# Side-chain requirements for a nanobody against a bacterial FeoA-like domain

Small hydrophobic side chains offer a binder little to bury, while charged groups and exposed backbone need polar partners to repay the cost of shedding water. The site studied here, on a bacterial ferrous iron transporter FeoA-like domain-containing protein, posed both problems at once. The binder was a nanobody (VHH), and both chains are numbered sequentially, without an antibody numbering scheme.

Target sequence: MRPLSMVPSGTEVVIVEIRGGWRSAKRLQDMGLLPGVRLRVINNMGRAPILIELNNSKLAIGRGLAQKVIVR

Starting nanobody: EVQLVESGGGLVQAGGSLRLSCAASGSTENTLVQRWYRQAPGKQRELVASITRSGRTYYVDSVKGRFTISRDNAENTLYLQMNSLKPEDTAVYYCWDLTDNGRITEYWGQGTQVTVSS

Here is the predicted structure of the unmutated complex.
Amino acid sequence: MRPLSMVPSGTEVVIVEIRGGWRSAKRLQDMGLLPGVRLRVINNMGRAPILIELNNSKLAIGRGLAQKVIVR
Amino acid sequence: EVQLVESGGGLVQAGGSLRLSCAASGSTENTLVQRWYRQAPGKQRELVASITRSGRTYYVDSVKGRFTISRDNAENTLYLQMNSLKPEDTAVYYCWDLTDNGRITEYWGQGTQVTVSS
């Protein structure tokens, strides 16, 4: 298990836990990022936001928030 | 391999309560996430609540404050306490388990009918 912020580009993962406070969990939930959700990391390079694919849609997630998303 | 069996459904008047149970058997030690779903007649199956291995819970807005998901690890049983039931809660309720058995695998129960009369 590892933070989403450490997942290489091109990797498919499943969210297994959210770490952090209620506000972070709510922000993630509003983006559709919940435990049990599958996603693919499109681009994870440098200090830029992480680009992911979720339900055929692309979205960017900041690294601070991505560190709170635990995947497998 | 995981097998899930729901129970506790039935007919209840609006404002009433029910507690659903989902007994899990088989290789349950690698369970990552558990959920309750429901499907009303003519509608698509929808998420109701989720619980993680660490016990963090999530609810859809329509049930928040009325339903409580919980787990008894010693009994390998997932629960849904449903309070302040409304006719729109009428559905078949399914438990769901996400497990890592070398591959991430979803398991579904057979469902239990909940009917809420006015």

All structures and outcomes below were computed, and remain plausible but untested predictions.

Initially, binder L32 and V33 in CDR1 rested against target V16, while CDR2 supplied hydrogen bonds to target E17 and the nearby backbone. In CDR3, binder I104 lay against target V14 and R38, and binder D100 formed a salt bridge with target R72. Each variant was compared with the template, the best design up to that point.

## 1. L32→M + R56→N + Y59→W

In the model, L32→M + R56→N + Y59→W appeared neutral for binding, and the template was retained. Binder M32 kept leucine's contact with target V16 and also reached target M1. In CDR2, R56 had hydrogen-bonded to the target backbone at I18 and G20, whereas the shorter N56 bonded to target E17. Binder W59 gained a hydrogen bond to target Q29 through its own backbone. Gains and losses may have cancelled.

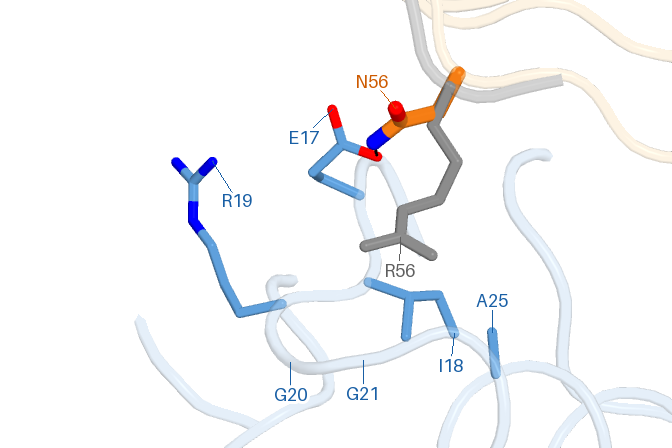
R56→N near target E17, I18 and G20, with the old side chain gray, the new one orange and target residues blue. In every panel, a dashed line is a polar contact in that particular model; the text follows the consensus of the predictions, so the two can differ.

## 2. L32→E + R53→Y + L98→M

The L32→E + R53→Y + L98→M change was predicted to hurt binding severely and was discarded. No reliable complex emerged. Binder L32 had covered target V16, while R53 (CDR2) only grazed target M1, and L98 (CDR3) target V14 and G36. A carboxylate against valine could be costly to desolvate, although no replacement was isolated.

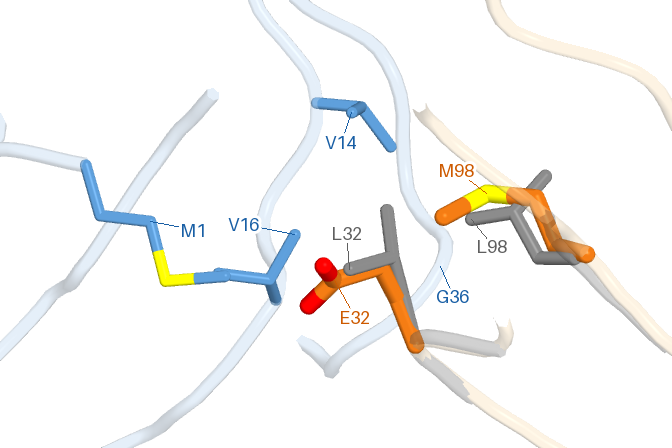
L32→E and L98→M, laid onto the template's pose, near target V14, V16 and G36.

## 3. V33→W

The computed verdict on V33→W was strongly detrimental, so valine stayed. Binder V33 had nestled against target V16 and P35, and with tryptophan the model could not place the nanobody convincingly. The indole was probably too large for a space suited to a compact hydrophobic group.

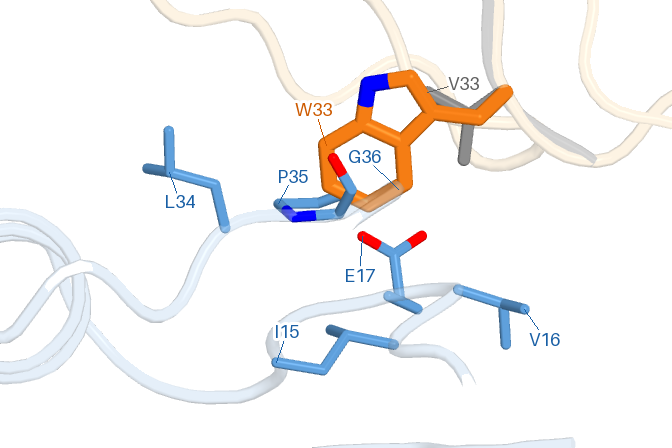
V33→W, laid onto the template's pose, beside target V16 and P35.

## 4. L32→I + Q34→M + R103→K

According to the calculation, L32→I + Q34→M + R103→K appeared to compromise binding, and the variant was dropped. Its binding mode was uncertain. Of the replaced binder residues, only L32 had touched the target consistently, at V16. Isoleucine's branching near the backbone may have spoiled that fit, but the other replacements could have disturbed CDR1 or CDR3 indirectly.

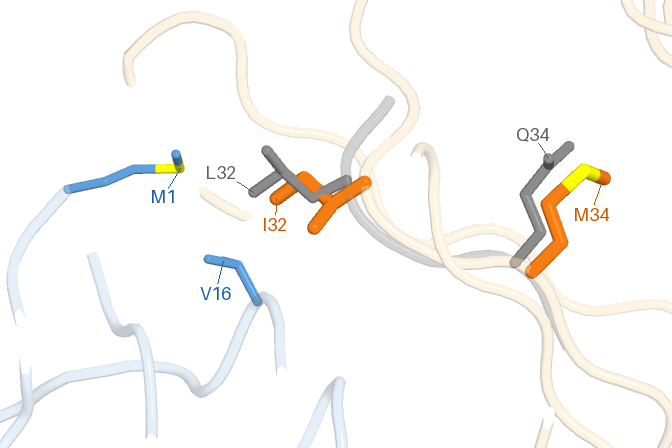
L32→I and Q34→M, with target M1 and V16.

## 5. R35→Q

The R35→Q change was predicted to help binding, and this variant became the template. At the end of CDR1, binder Q35 preserved arginine's hydrogen bond to the backbone of target P35 but gave up its contact with target G36. The contacts alone did not explain the gain. A neutral amide may have served the same backbone group with less crowding and no charge to desolvate.

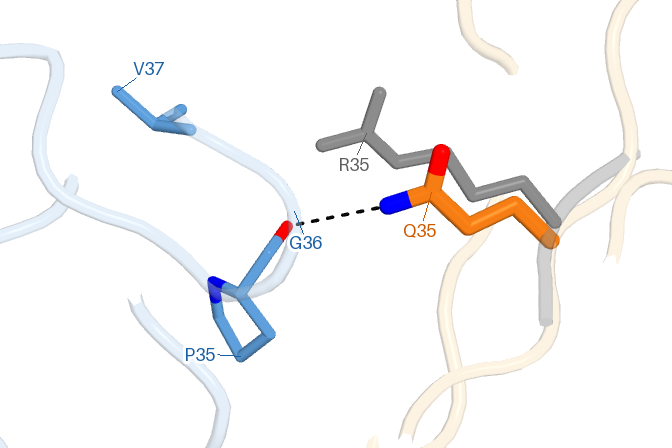
R35→Q beside target P35, G36 and V37.

## 6. R103→P

Evaluation of R103→P gave a predicted verdict of inconsequential, leaving the template unchanged. Neither arginine nor proline at this CDR3 position engaged the target consistently. The loop apparently tolerated both the loss of charge and proline's restricted backbone.

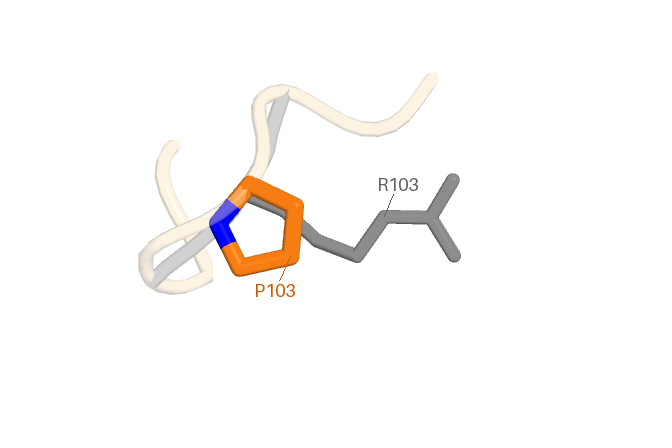
R103→P, with no target residue close enough to be drawn.

## 7. L32→M + S50→G + R56→N

By the model's estimate, L32→M + S50→G + R56→N appeared to boost binding, and all three were carried forward. Binder M32 remained against target V16, and G50 in CDR2 lost serine's marginal contact with target P35. Binder N56 hydrogen-bonded to target E17 and the I18 backbone, giving up arginine's bond to G20 and its packing against I18. Binder Y58 also left target I18.

An amide, able to donate and accept hydrogen bonds, plausibly suited this strand. However, M32 and N56 had brought no net gain in variant 1, so S50→G or the different background may have mattered.

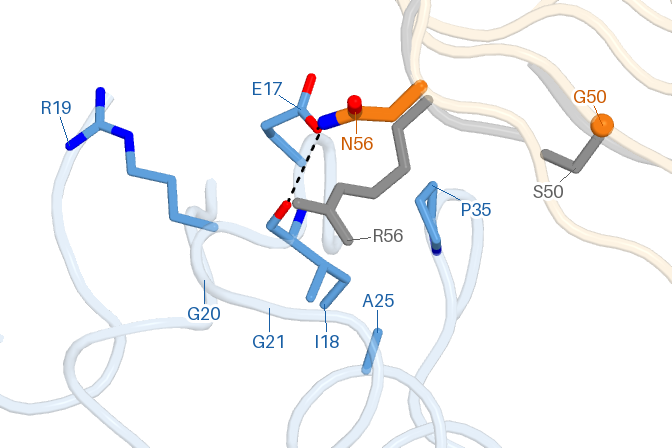
R56→N and S50→G near target E17, I18, G20 and P35.

## 8. I104→F

The I104→F change greatly weakened predicted binding and was not kept. In the template, binder I104 lay against target V14 and R72. Phenylalanine retained these contacts and added target V16, and binder M32 reached target R72, but binder N56 lost its bond to the target I18 backbone. The rigid ring may have fitted poorly despite touching more of the surface.

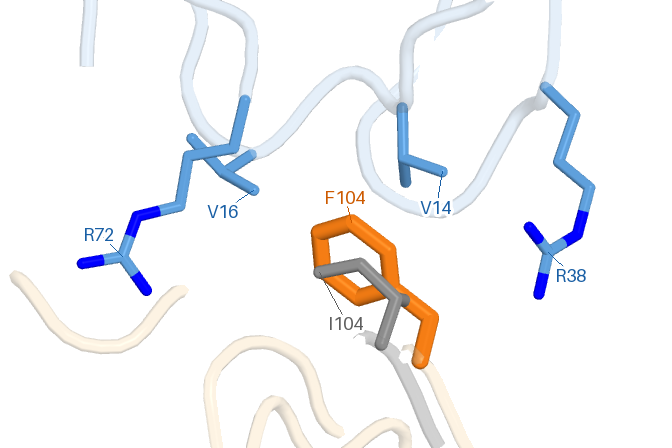
I104→F among target V14, V16, R38 and R72.

## 9. L98→Y + D100→F + I104→W

For L98→Y + D100→F + I104→W, the modelled verdict was highly detrimental, and the template stood. No credible arrangement was found. Binder L98 and I104 had shared target V14, and binder D100 had paired with target R72. Filling CDR3 with aromatic rings removed that salt bridge and probably overcrowded the small valine patch.

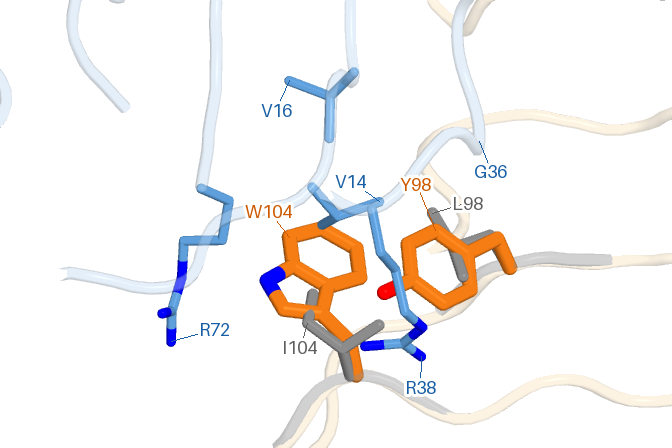
I104→W and L98→Y, laid onto the template's pose, near target V14, V16, R38 and R72.

## 10. S54→N

Computationally, S54→N appeared to compromise binding severely, so serine was retained. The hydroxyl of binder S54 in CDR2 had hydrogen-bonded to target E17, whereas the variant had no well-defined placement. Asparagine can also donate a hydrogen bond, which suggested that size and geometry mattered here as well as polarity.

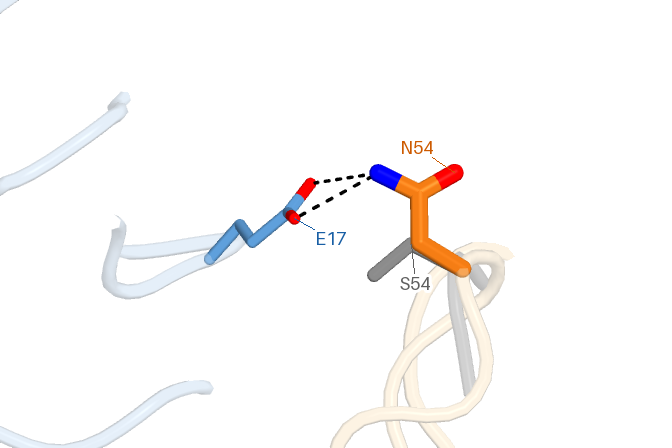
S54→N beside target E17.

## 11. Y59→Q

The Y59→Q change was predicted to be neutral for binding and was not adopted. Both residues hydrogen-bonded to target Q29 through the binder's backbone, which probably explained why the aromatic side chain was dispensable.

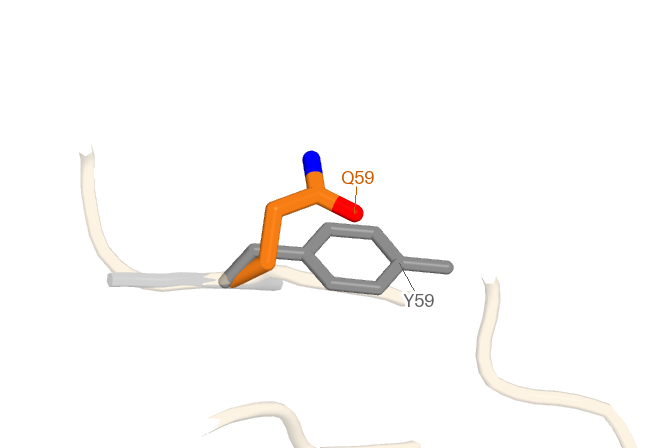
Y59→Q, with no target residue near enough to be shown.

## 12. L98→I

Assessment of L98→I returned a strongly detrimental prediction, and leucine stayed. Binder L98 had sat against target V14, but isoleucine only brushed V14 and V16. Elsewhere, binder Y58 gained a hydrogen bond to the target P35 backbone and binder W96 met target G36, while binder N56 lost its bond to target I18. Moving the branch point toward the backbone probably shortened the side chain's useful reach.

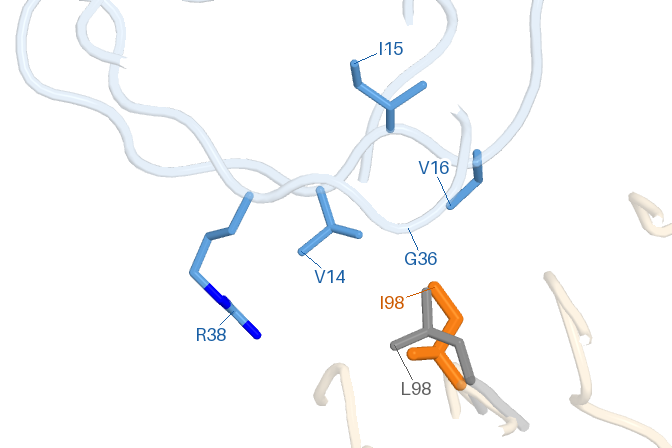
L98→I near target V14, V16 and G36.

## 13. L98→Q + I104→E + E106→L

In the prediction, L98→Q + I104→E + E106→L appeared to impair binding greatly, and the variant was set aside. The model settled on no dependable complex. Binder L98 and I104 had provided hydrophobic cover for target V14, and binder E106 a salt bridge to target R38. The replacements inverted this CDR3 pattern, probably offering polar groups to valine and a hydrocarbon to arginine.

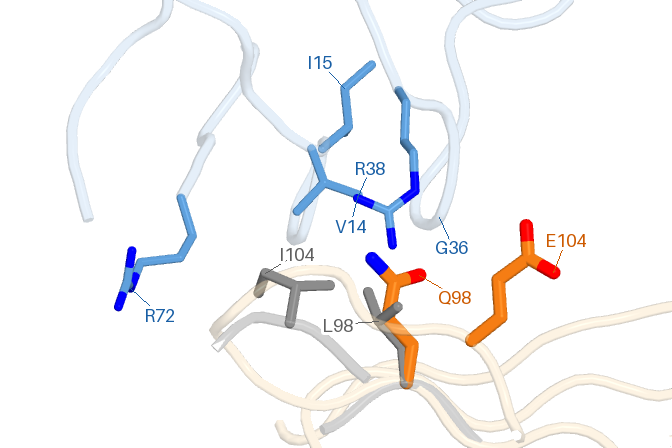
L98→Q and I104→E, laid onto the template's pose, near target V14, R38 and R72.

## 14. Y58→W + D100→E + E106→Q

The Y58→W + D100→E + E106→Q change was expected to hurt binding badly and went no further. Its orientation on the target was unresolved. Binder Y58 had rested against target L34 and P35, while binder D100 and E106 paired with target R72 and R38, respectively. A larger ring, a longer acid or the lost charge could each have been responsible.

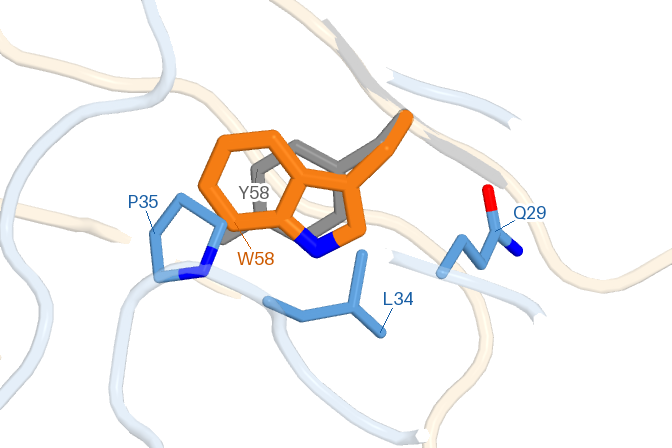
Y58→W, laid onto the template's pose, near target Q29, L34 and P35.

## 15. Y59→W + G102→E + R103→P

The computed verdict on Y59→W + G102→E + R103→P was beneficial, making this the new template. Binder W59 kept the backbone hydrogen bond to target Q29. Binder G102 had grazed target R72, but neither E102 nor P103 made a persistent contact. Binder W96 gained contact with target G36, and binder K64 no longer approached the like-charged target K26. Binder N56 lost its bond to target I18, and binder D100 its packing against target R72, though the salt bridge survived.

A more negative, stiffer CDR3 might have suited the nearby target arginines. No replacement could be credited individually, and R103→P alone had appeared neutral.

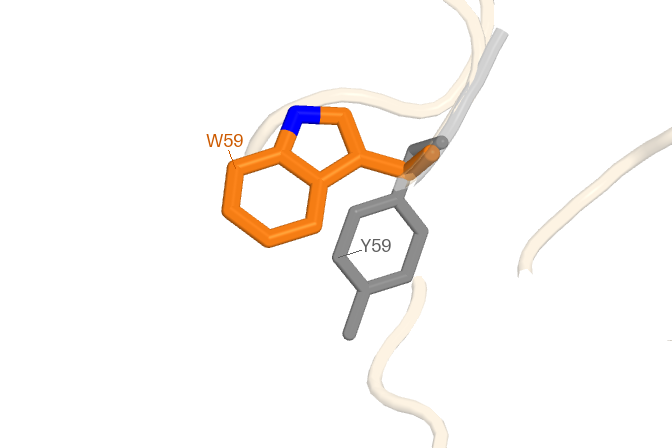
Y59→W, with no target residue close enough to appear.

## 16. Q35→R + T52→V + S54→G

As modelled, Q35→R + T52→V + S54→G appeared to compromise binding heavily, and the template was kept. The nanobody could not be positioned with confidence. Binder T52 and S54 had hydrogen-bonded to target E17, with T52 also touching target P35, so removing their hydroxyls probably left the carboxylate poorly satisfied. The variant also replaced binder Q35, partner of the target P35 backbone, with the previously less favorable arginine.

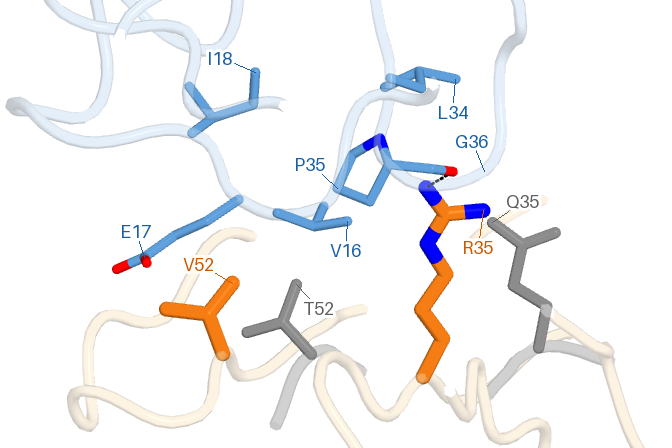
T52→V and Q35→R, laid onto the template's pose, near target E17, P35 and G36.

## The final design and what the site favored

Variant 15 was the best overall, carrying L32→M + R35→Q + S50→G + R56→N + Y59→W + G102→E + R103→P. It was predicted to bind far better than the starting nanobody, although its modelled interface was only moderately confident.

Final nanobody: EVQLVESGGGLVQAGGSLRLSCAASGSTENTMVQQWYRQAPGKQRELVAGITRSGNTYWVDSVKGRFTISRDNAENTLYLQMNSLKPEDTAVYYCWDLTDNEPITEYWGQGTQVTVSS

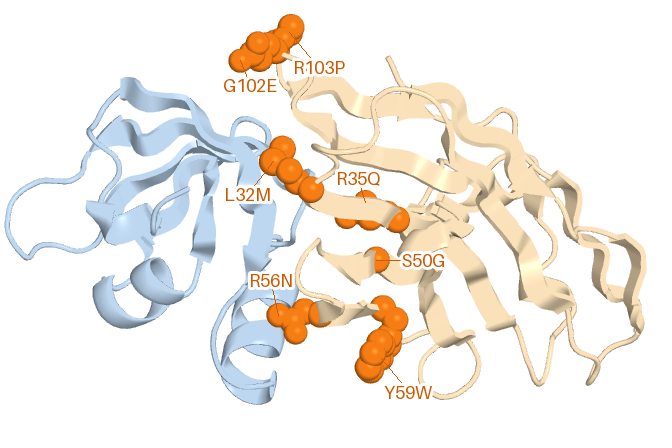
The final complex, with the target pale blue, the binder pale orange and side chains differing from the start as orange spheres.

The predictions favored closely fitted aliphatic side chains over target V14, V16 and P35: methionine or leucine at binder position 32, valine at 33, leucine at 98 and isoleucine at 104. Binder Y58 extended this cover to target L34. They also favored compact polar groups, with binder T52, S54 and N56 around target E17 and binder Q35 at the target P35 backbone.

The preferred model paired binder D100, E106 and framework D61 with target R72, R38 and K26, respectively, although none of these salt bridges was tested in isolation. Binder positions 59 and 103 appeared permissive.

The clearest predicted liabilities were aromatic bulk at binder positions 33 and 104, altered branching at 98 and an amide at 54. Evidence from combined replacements also argued against placing charges over the target's valines or stripping the hydroxyl partners from target E17.